Substitutions in a nanobody directed at a eukaryotic transmembrane protein

Target, a transmembrane protein or one domain of it: MNPSIWFSIGGLSGAAAIGFGAFGGHGLQNRVKEAKMLENWKTASYYHLINSVALLLVPFSKYHHIAGPLLASGTLLFSGSLYAMVLTDNRKLGMITPIGGLAMMGGWAALGLGARLPPSFV

Starting nanobody, numbered sequentially along the chain: QVQLQESGGGLVQAGGSLRLSCAASGSIRTFDFMDWDRQAPGKQRELVATISSNGNTDYADSVKGRFTISRDNAKNTVYLQMNSLKPEDTAVYYCNAQGFDGFFGYGSYWGQGTQVTVSS

A model of the two together, with the target as the first chain:
Amino acid sequence: MNPSIWFSIGGLSGAAAIGFGAFGGHGLQNRVKEAKMLENWKTASYYHLINSVALLLVPFSKYHHIAGPLLASGTLLFSGSLYAMVLTDNRKLGMITPIGGLAMMGGWAALGLGARLPPSFV
Amino acid sequence: QVQLQESGGGLVQAGGSLRLSCAASGSIRTFDFMDWDRQAPGKQRELVATISSNGNTDYADSVKGRFTISRDNAKNTVYLQMNSLKPEDTAVYYCNAQGFDGFFGYGSYWGQGTQVTVSS
Repeated sequence: MNPSIWFSIGGLSGAAAIGFGAFGGHGLQNRVKEAKMLENWKTASYYHLINSVALLLVPFSKYHHIAGPLLASGTLLFSGSLYAMVLTDNRKLGMITPIGGLAMMGGWAALGLGARLPPSFV
Repeated sequence: QVQLQESGGGLVQAGGSLRLSCAASGSIRTFDFMDWDRQAPGKQRELVATISSNGNTDYADSVKGRFTISRDNAKNTVYLQMNSLKPEDTAVYYCNAQGFDGFFGYGSYWGQGTQVTVSS
């Protein structure tokens, strides 16, 4: 598997995260009046963007085949469930969020534990 | 830590009404959903009514048109207005507050319950 795919996913996901964040600041307030749900959306977009940056780094990890899927699936489950809960008022979607949190935590750990810098980089 | 205390239960004749209250020790605005559940003897706990922080409500089919959930953020209280009560509504009623905790978790807090008994 070519690990550079995670760089591409990270870049495209980052663009999407910026778009969702912008929607939260402008369009979402027509549908959602309660501060708590607006905060949930902001938190989702924050982690969506941060994890997208982490995906850019996945090709540099020797554990890229673990870190990539965990970061990507964790982002989808964490941020996606919060986005969907805010838009639909479906409690079951919010219950998925902690699973996403654990997955993205595992992805970050795999990324860091597999850190590798080329000796010639200096 | 949020504590929930139910009140307003009691004995009532069929066709009567009761209003349950669930007082919270902290702001109910910090939760995404506030629910009323009930558990009759020998049965599984069931969701009766829910209200989201956006004000949207949903009800179990068995209580639609008879029960109304509402909330008062200033008093940190959630209510269940129960009209046209039936003996089948006899149960312990529990208040629940739940939602995303702002970090990585999904919190859920339960009250101790209040008994509602509907005589025929």

Nothing was measured: all structures and effects on binding are model predictions.

The first variant changed the binder's R to Y at position 29, F to W at 33 and Y to K at 106, and the prediction was strongly unfavorable against the starting design, the initial reference. In CDR1, R29 had formed a salt bridge with target E34, and F33 had packed against target M85, D89 and R91. In CDR3, Y106 had covered target G94, M95 and P98. The variant had no reliable pose, so its own contacts were unknown.

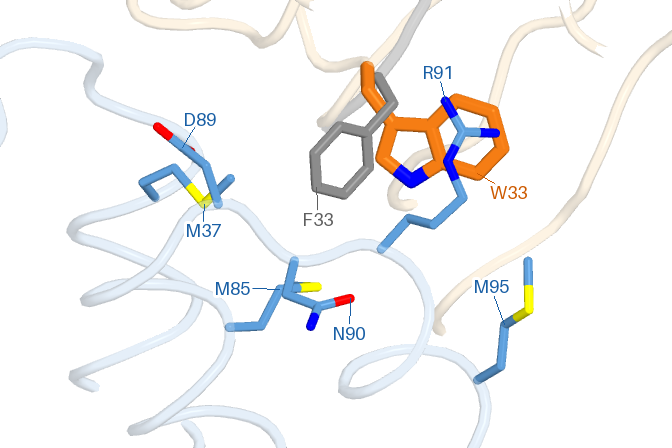
F to W at 33, overlaid on the reference pose near target M85, D89 and R91, with the old side chain gray, the new orange and target residues blue. Each close-up shows one of several predicted models, with close polar atoms joined by dashes; the text follows the consensus of the predictions, so the two can differ.

Introduced together, R to K at position 29, S to Y at 52 and N to I at 54 were a large predicted setback. In CDR2, S52 and N54 had both hydrogen-bonded to target D89. Tyrosine is far bulkier than serine, and isoleucine's side chain cannot hydrogen-bond, so these contacts may have suffered, although no dependable pose emerged.

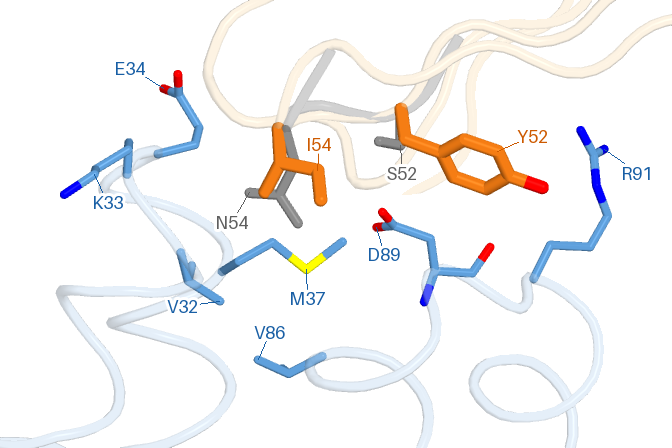
S to Y at 52 and N to I at 54, overlaid on the reference pose near target E34, M37 and D89.

Changing D to M at position 32, S to K at 53 and Y to M at 106 made predicted binding much weaker. Binder D32 had formed a salt bridge with target K36 and a hydrogen bond with N40, while binder S53 had rested against target E34. Methionine cannot supply that salt bridge, but the complex was too uncertain to assign blame.

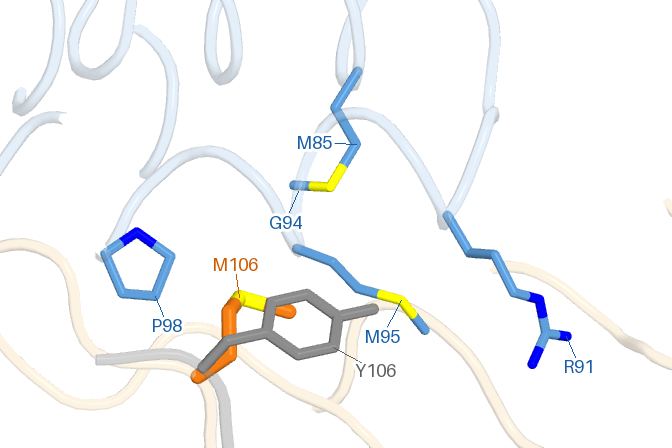
Y to M at 106, overlaid on the reference pose near target G94, M95 and P98.

With G to P at position 102 alone, the binder's modelled hold on the target was weaker. This CDR3 glycine had only grazed target T43. Proline restricts the backbone, but neither that slight contact nor the variant's uncertain pose explained the result.

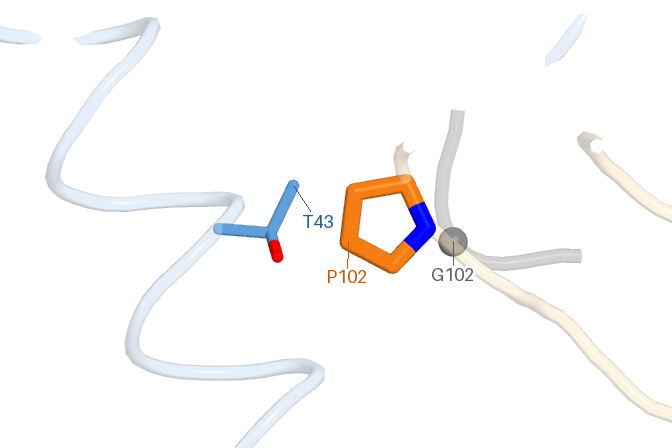
G to P at 102, overlaid on the reference pose near target T43.

The variant with D to R at position 35, N to F at 54 and Q to L at 98 was predicted to bind far worse. Binder D35 had formed a salt bridge with target R91, against which binder Q98 also packed. Reversing the charge plausibly replaced attraction with repulsion, though no credible pose confirmed it.

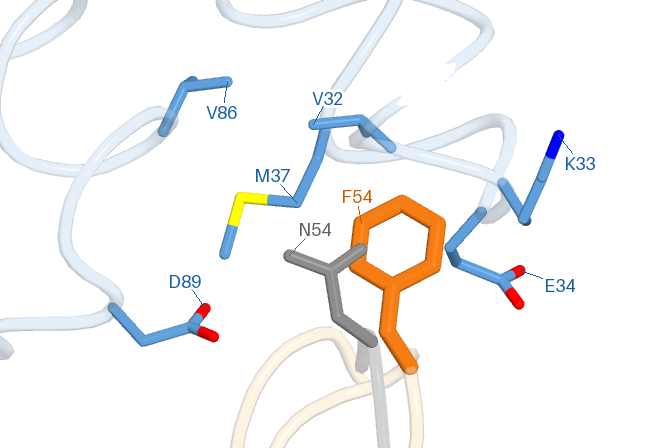
N to F at 54, overlaid on the reference pose near target E34, M37 and D89.

It seemed that D to Y at position 32, N to D at 54 and Y to T at 106 left predicted affinity much lower. The pose was unresolved, but the substitutions removed the acidic partner of target K36, put a negative charge where the binder had met acidic target D89, and shrank the side chain over target M95. Any could have contributed.

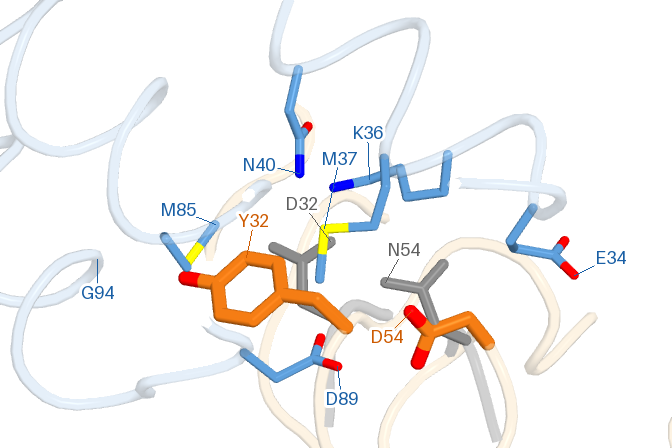
D to Y at 32 and N to D at 54, overlaid on the reference pose near target K36, N40 and D89.

The combination of D to N at position 32, D to E at 35 and S to A at 53 was evaluated next, and the computed effect was unfavorable. Even these conservative substitutions left no trustworthy pose. Asparagine lacks the charge that paired with target K36, and glutamate's extra length may have misaligned the salt bridge to target R91.

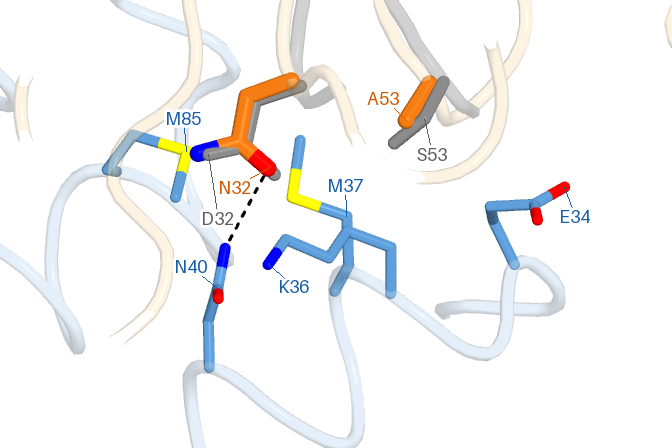
D to N at 32 and S to A at 53, near target E34, K36 and N40.

On its own, F to L at position 100 was a setback for predicted binding. This CDR3 phenylalanine had packed against target T43, F78, L82 and T97, with its backbone hydrogen-bonded to target K36. Leucine is also hydrophobic but gave no convincing pose, suggesting that the ring's size or flat shape mattered.

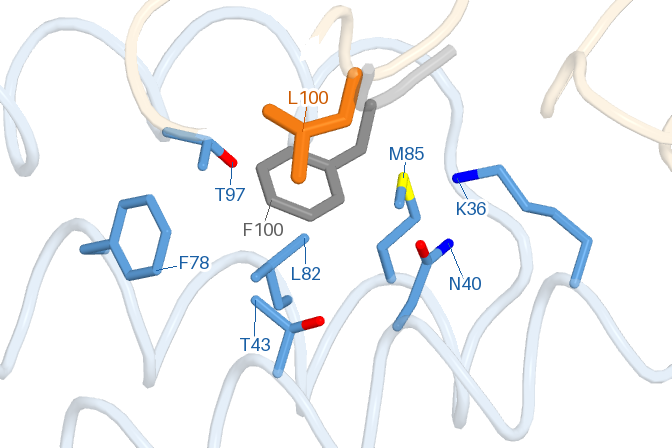
F to L at 100, near target T43, F78, L82 and T97.

Substituting T to Q at position 30, N to V at 54 and F to V at 103 made modelled binding weaker. Binder Q30, like the threonine, only brushed target K36. Binder V54 packed against target E34, giving up the contact with M37 and the hydrogen bond to D89, and binder S52 stopped packing on that aspartate. Binder V103 packed against target Y47, F78 and G101, where phenylalanine had merely grazed F78, and binder F104 gained target L102. The added packing may not have offset the losses around target D89.

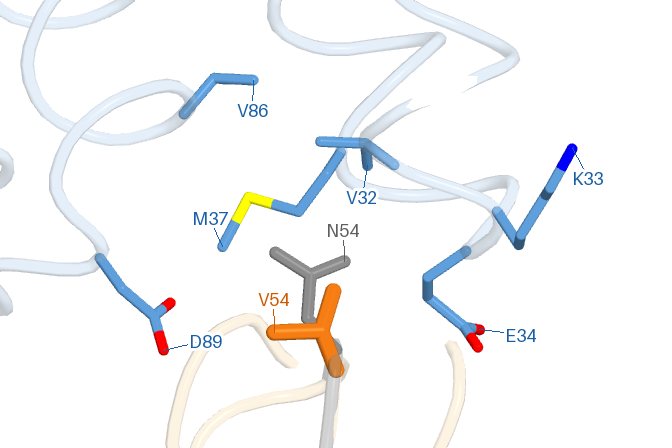
N to V at 54, near target E34, M37 and D89.

With only F to N at position 33, the binder's predicted hold was much weaker, and no pose could be trusted. A small polar amide probably could not replace the ring's broad contact with target M85, D89 and R91.

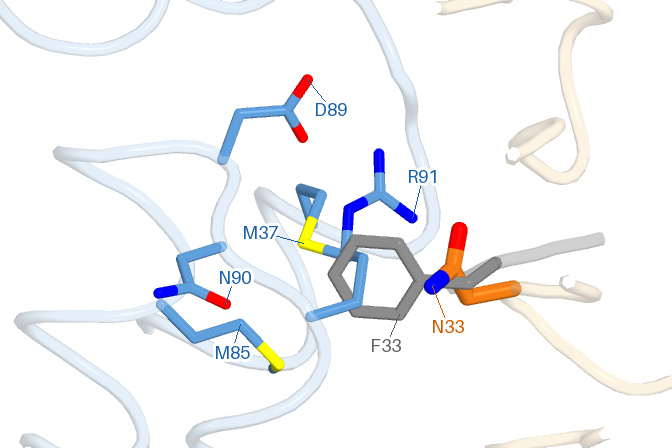
F to N at 33, near target M85, D89 and R91.

The variant carrying T to S at position 30, F to L at 33 and Y to I at 106 was expected to bind far worse. It exchanged the rings lying against target M85 and M95 for smaller aliphatic groups. Hydrophobicity alone may have been insufficient, though the variant could not be placed reliably.

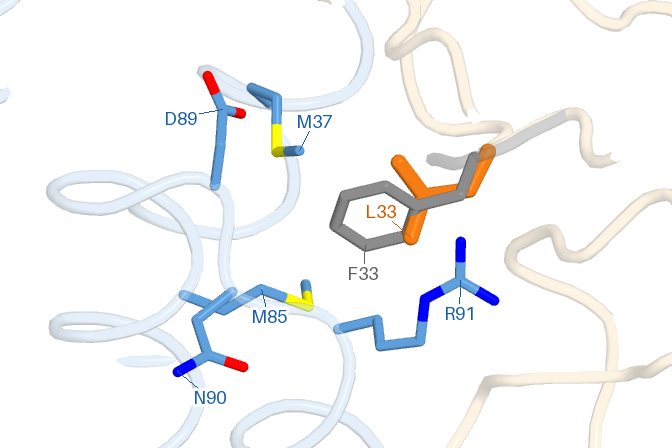
F to L at 33, overlaid on the reference pose near target M85, D89 and R91.

Changing T to I at position 30, G to E at 55 and D to E at 101 appeared to leave computed affinity much lower. Binder T30 had scarcely reached target K36, and binder G55 and D101 had made no stable contact. With the new pose uncertain, contacts offered no explanation.

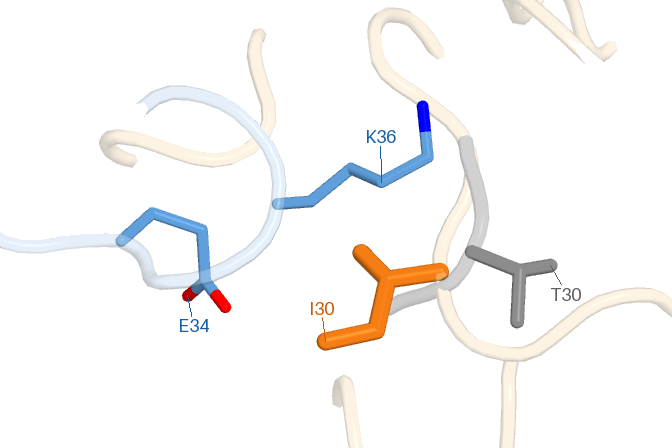
T to I at 30, near target E34 and K36.

S to K at position 52 was evaluated alone, and the prediction was strongly unfavorable, with no settled pose. A positive charge might seem suited to target D89, but serine had hydrogen-bonded to it at close range. Lysine, like tyrosine earlier, may have been too large.

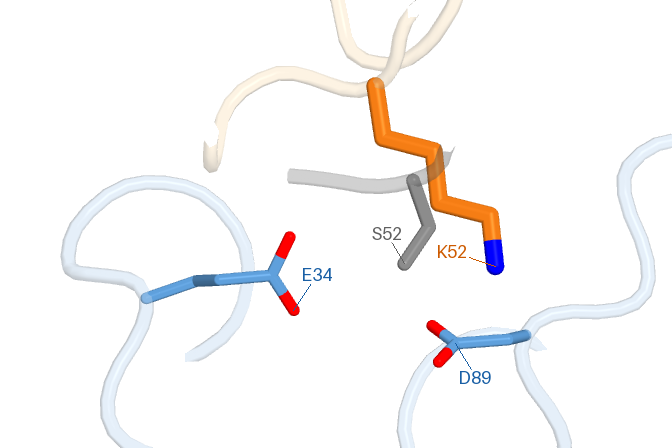
S to K at 52, near target E34 and D89.

Together, T to I at position 30, D to N at 58 and D to E at 101 were a predicted setback. Binder D58 had no lasting contact either, and the uncertain pose left the loss unexplained. The starting design remained the reference.

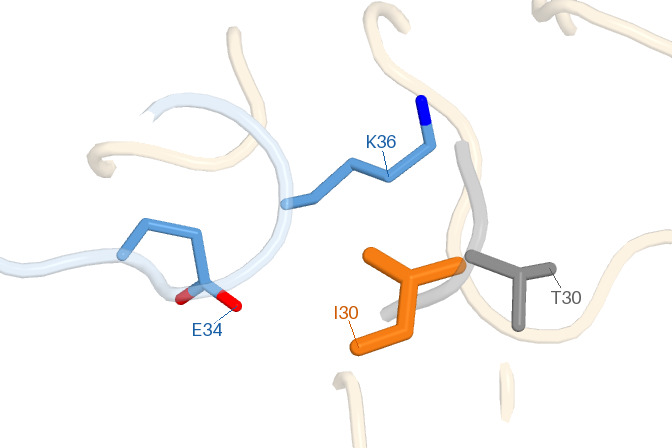
T to I at 30, near target E34 and K36.

Combining F to W at position 33, G to P at 102 and Y to F at 106 made predicted binding stronger, and this variant became the reference. Binder W33 kept the phenylalanine's contacts and also reached target M37 and N90. Binder P102 packed against hydrophobic target F78 and L82, while binder F106 retained target G94 and M95 and exchanged P98 for R91. Elsewhere, binder Q98 gained a hydrogen bond to target R91, and binder F100 traded target T43 for M85. Binder D32 packed against target K36 but lost its hydrogen bond to N40, and binder S52 lost its packing on target D89.

Fuller nonpolar packing may explain the gain, but no single substitution could be credited. Proline had been unfavorable alone and tryptophan had appeared in an unfavorable combination, so context evidently mattered.

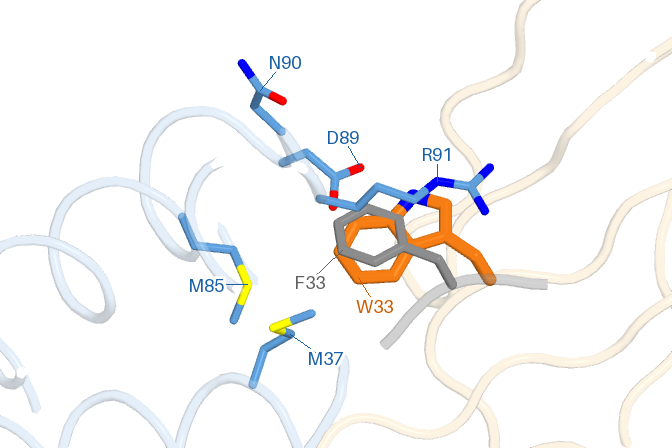
F to W at 33, near target M37, M85, D89, N90 and R91.

With N to R at position 54 added to this reference, the binder's modelled hold was stronger, and the substitution was kept. Asparagine had hydrogen-bonded to target D89. Arginine formed salt bridges with both E34 and D89 and hydrogen-bonded to the backbone of target V86, although binder S53 lost its contact with target E34. A long, positive side chain apparently suited this acidic patch, offering what the hydrophobic and acidic residues tried here could not.

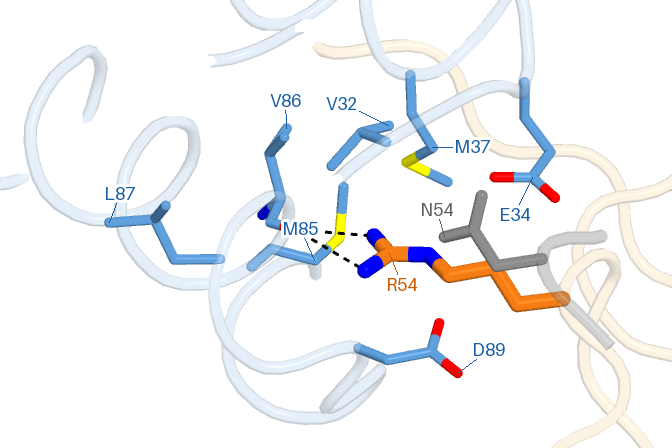
N to R at 54, near target E34, V86 and D89.

This was the best design overall, carrying W33, R54, P102 and F106. Its predicted binding was far better than that of the starting design, with moderate confidence in the interface.

Final sequence: QVQLQESGGGLVQAGGSLRLSCAASGSIRTFDWMDWDRQAPGKQRELVATISSRGNTDYADSVKGRFTISRDNAKNTVYLQMNSLKPEDTAVYYCNAQGFDPFFGFGSYWGQGTQVTVSS

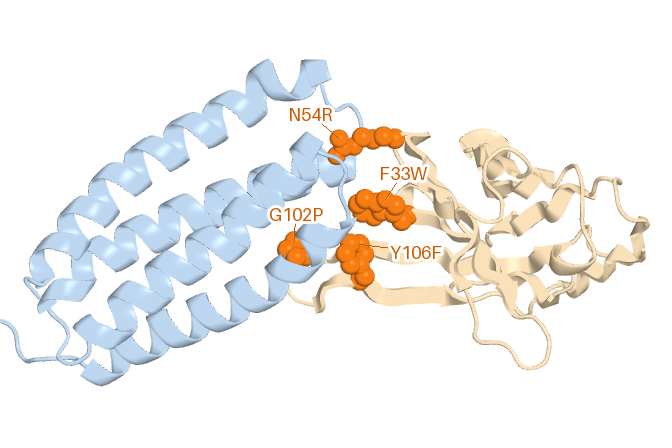
The final complex, with the target pale blue, the binder pale orange and side chains differing from the start as orange spheres.

For this target, the predictions favor complementary charges beside broad nonpolar packing. Target E34 and D89 are best met by arginine at binder position 54, with small hydrogen-bonding residues, S52 and N56, also engaging D89. Target K36 and R91 pair with aspartates at binder positions 32 and 35, and binder T50 and Q98 add hydrogen bonds to R91. The target's helical surface around M37, Y47, F78, L82, M85 and M95 suits aromatic side chains at binder positions 33, 100, 103 and 106, with proline at 102 favored only alongside W33 and F106. The predictions argue against a small polar residue at 33, a smaller side chain at 100 and bulk at 52. Less certainly, since the evidence came from combined substitutions, they also disfavor altering either aspartate or removing the ring at 106.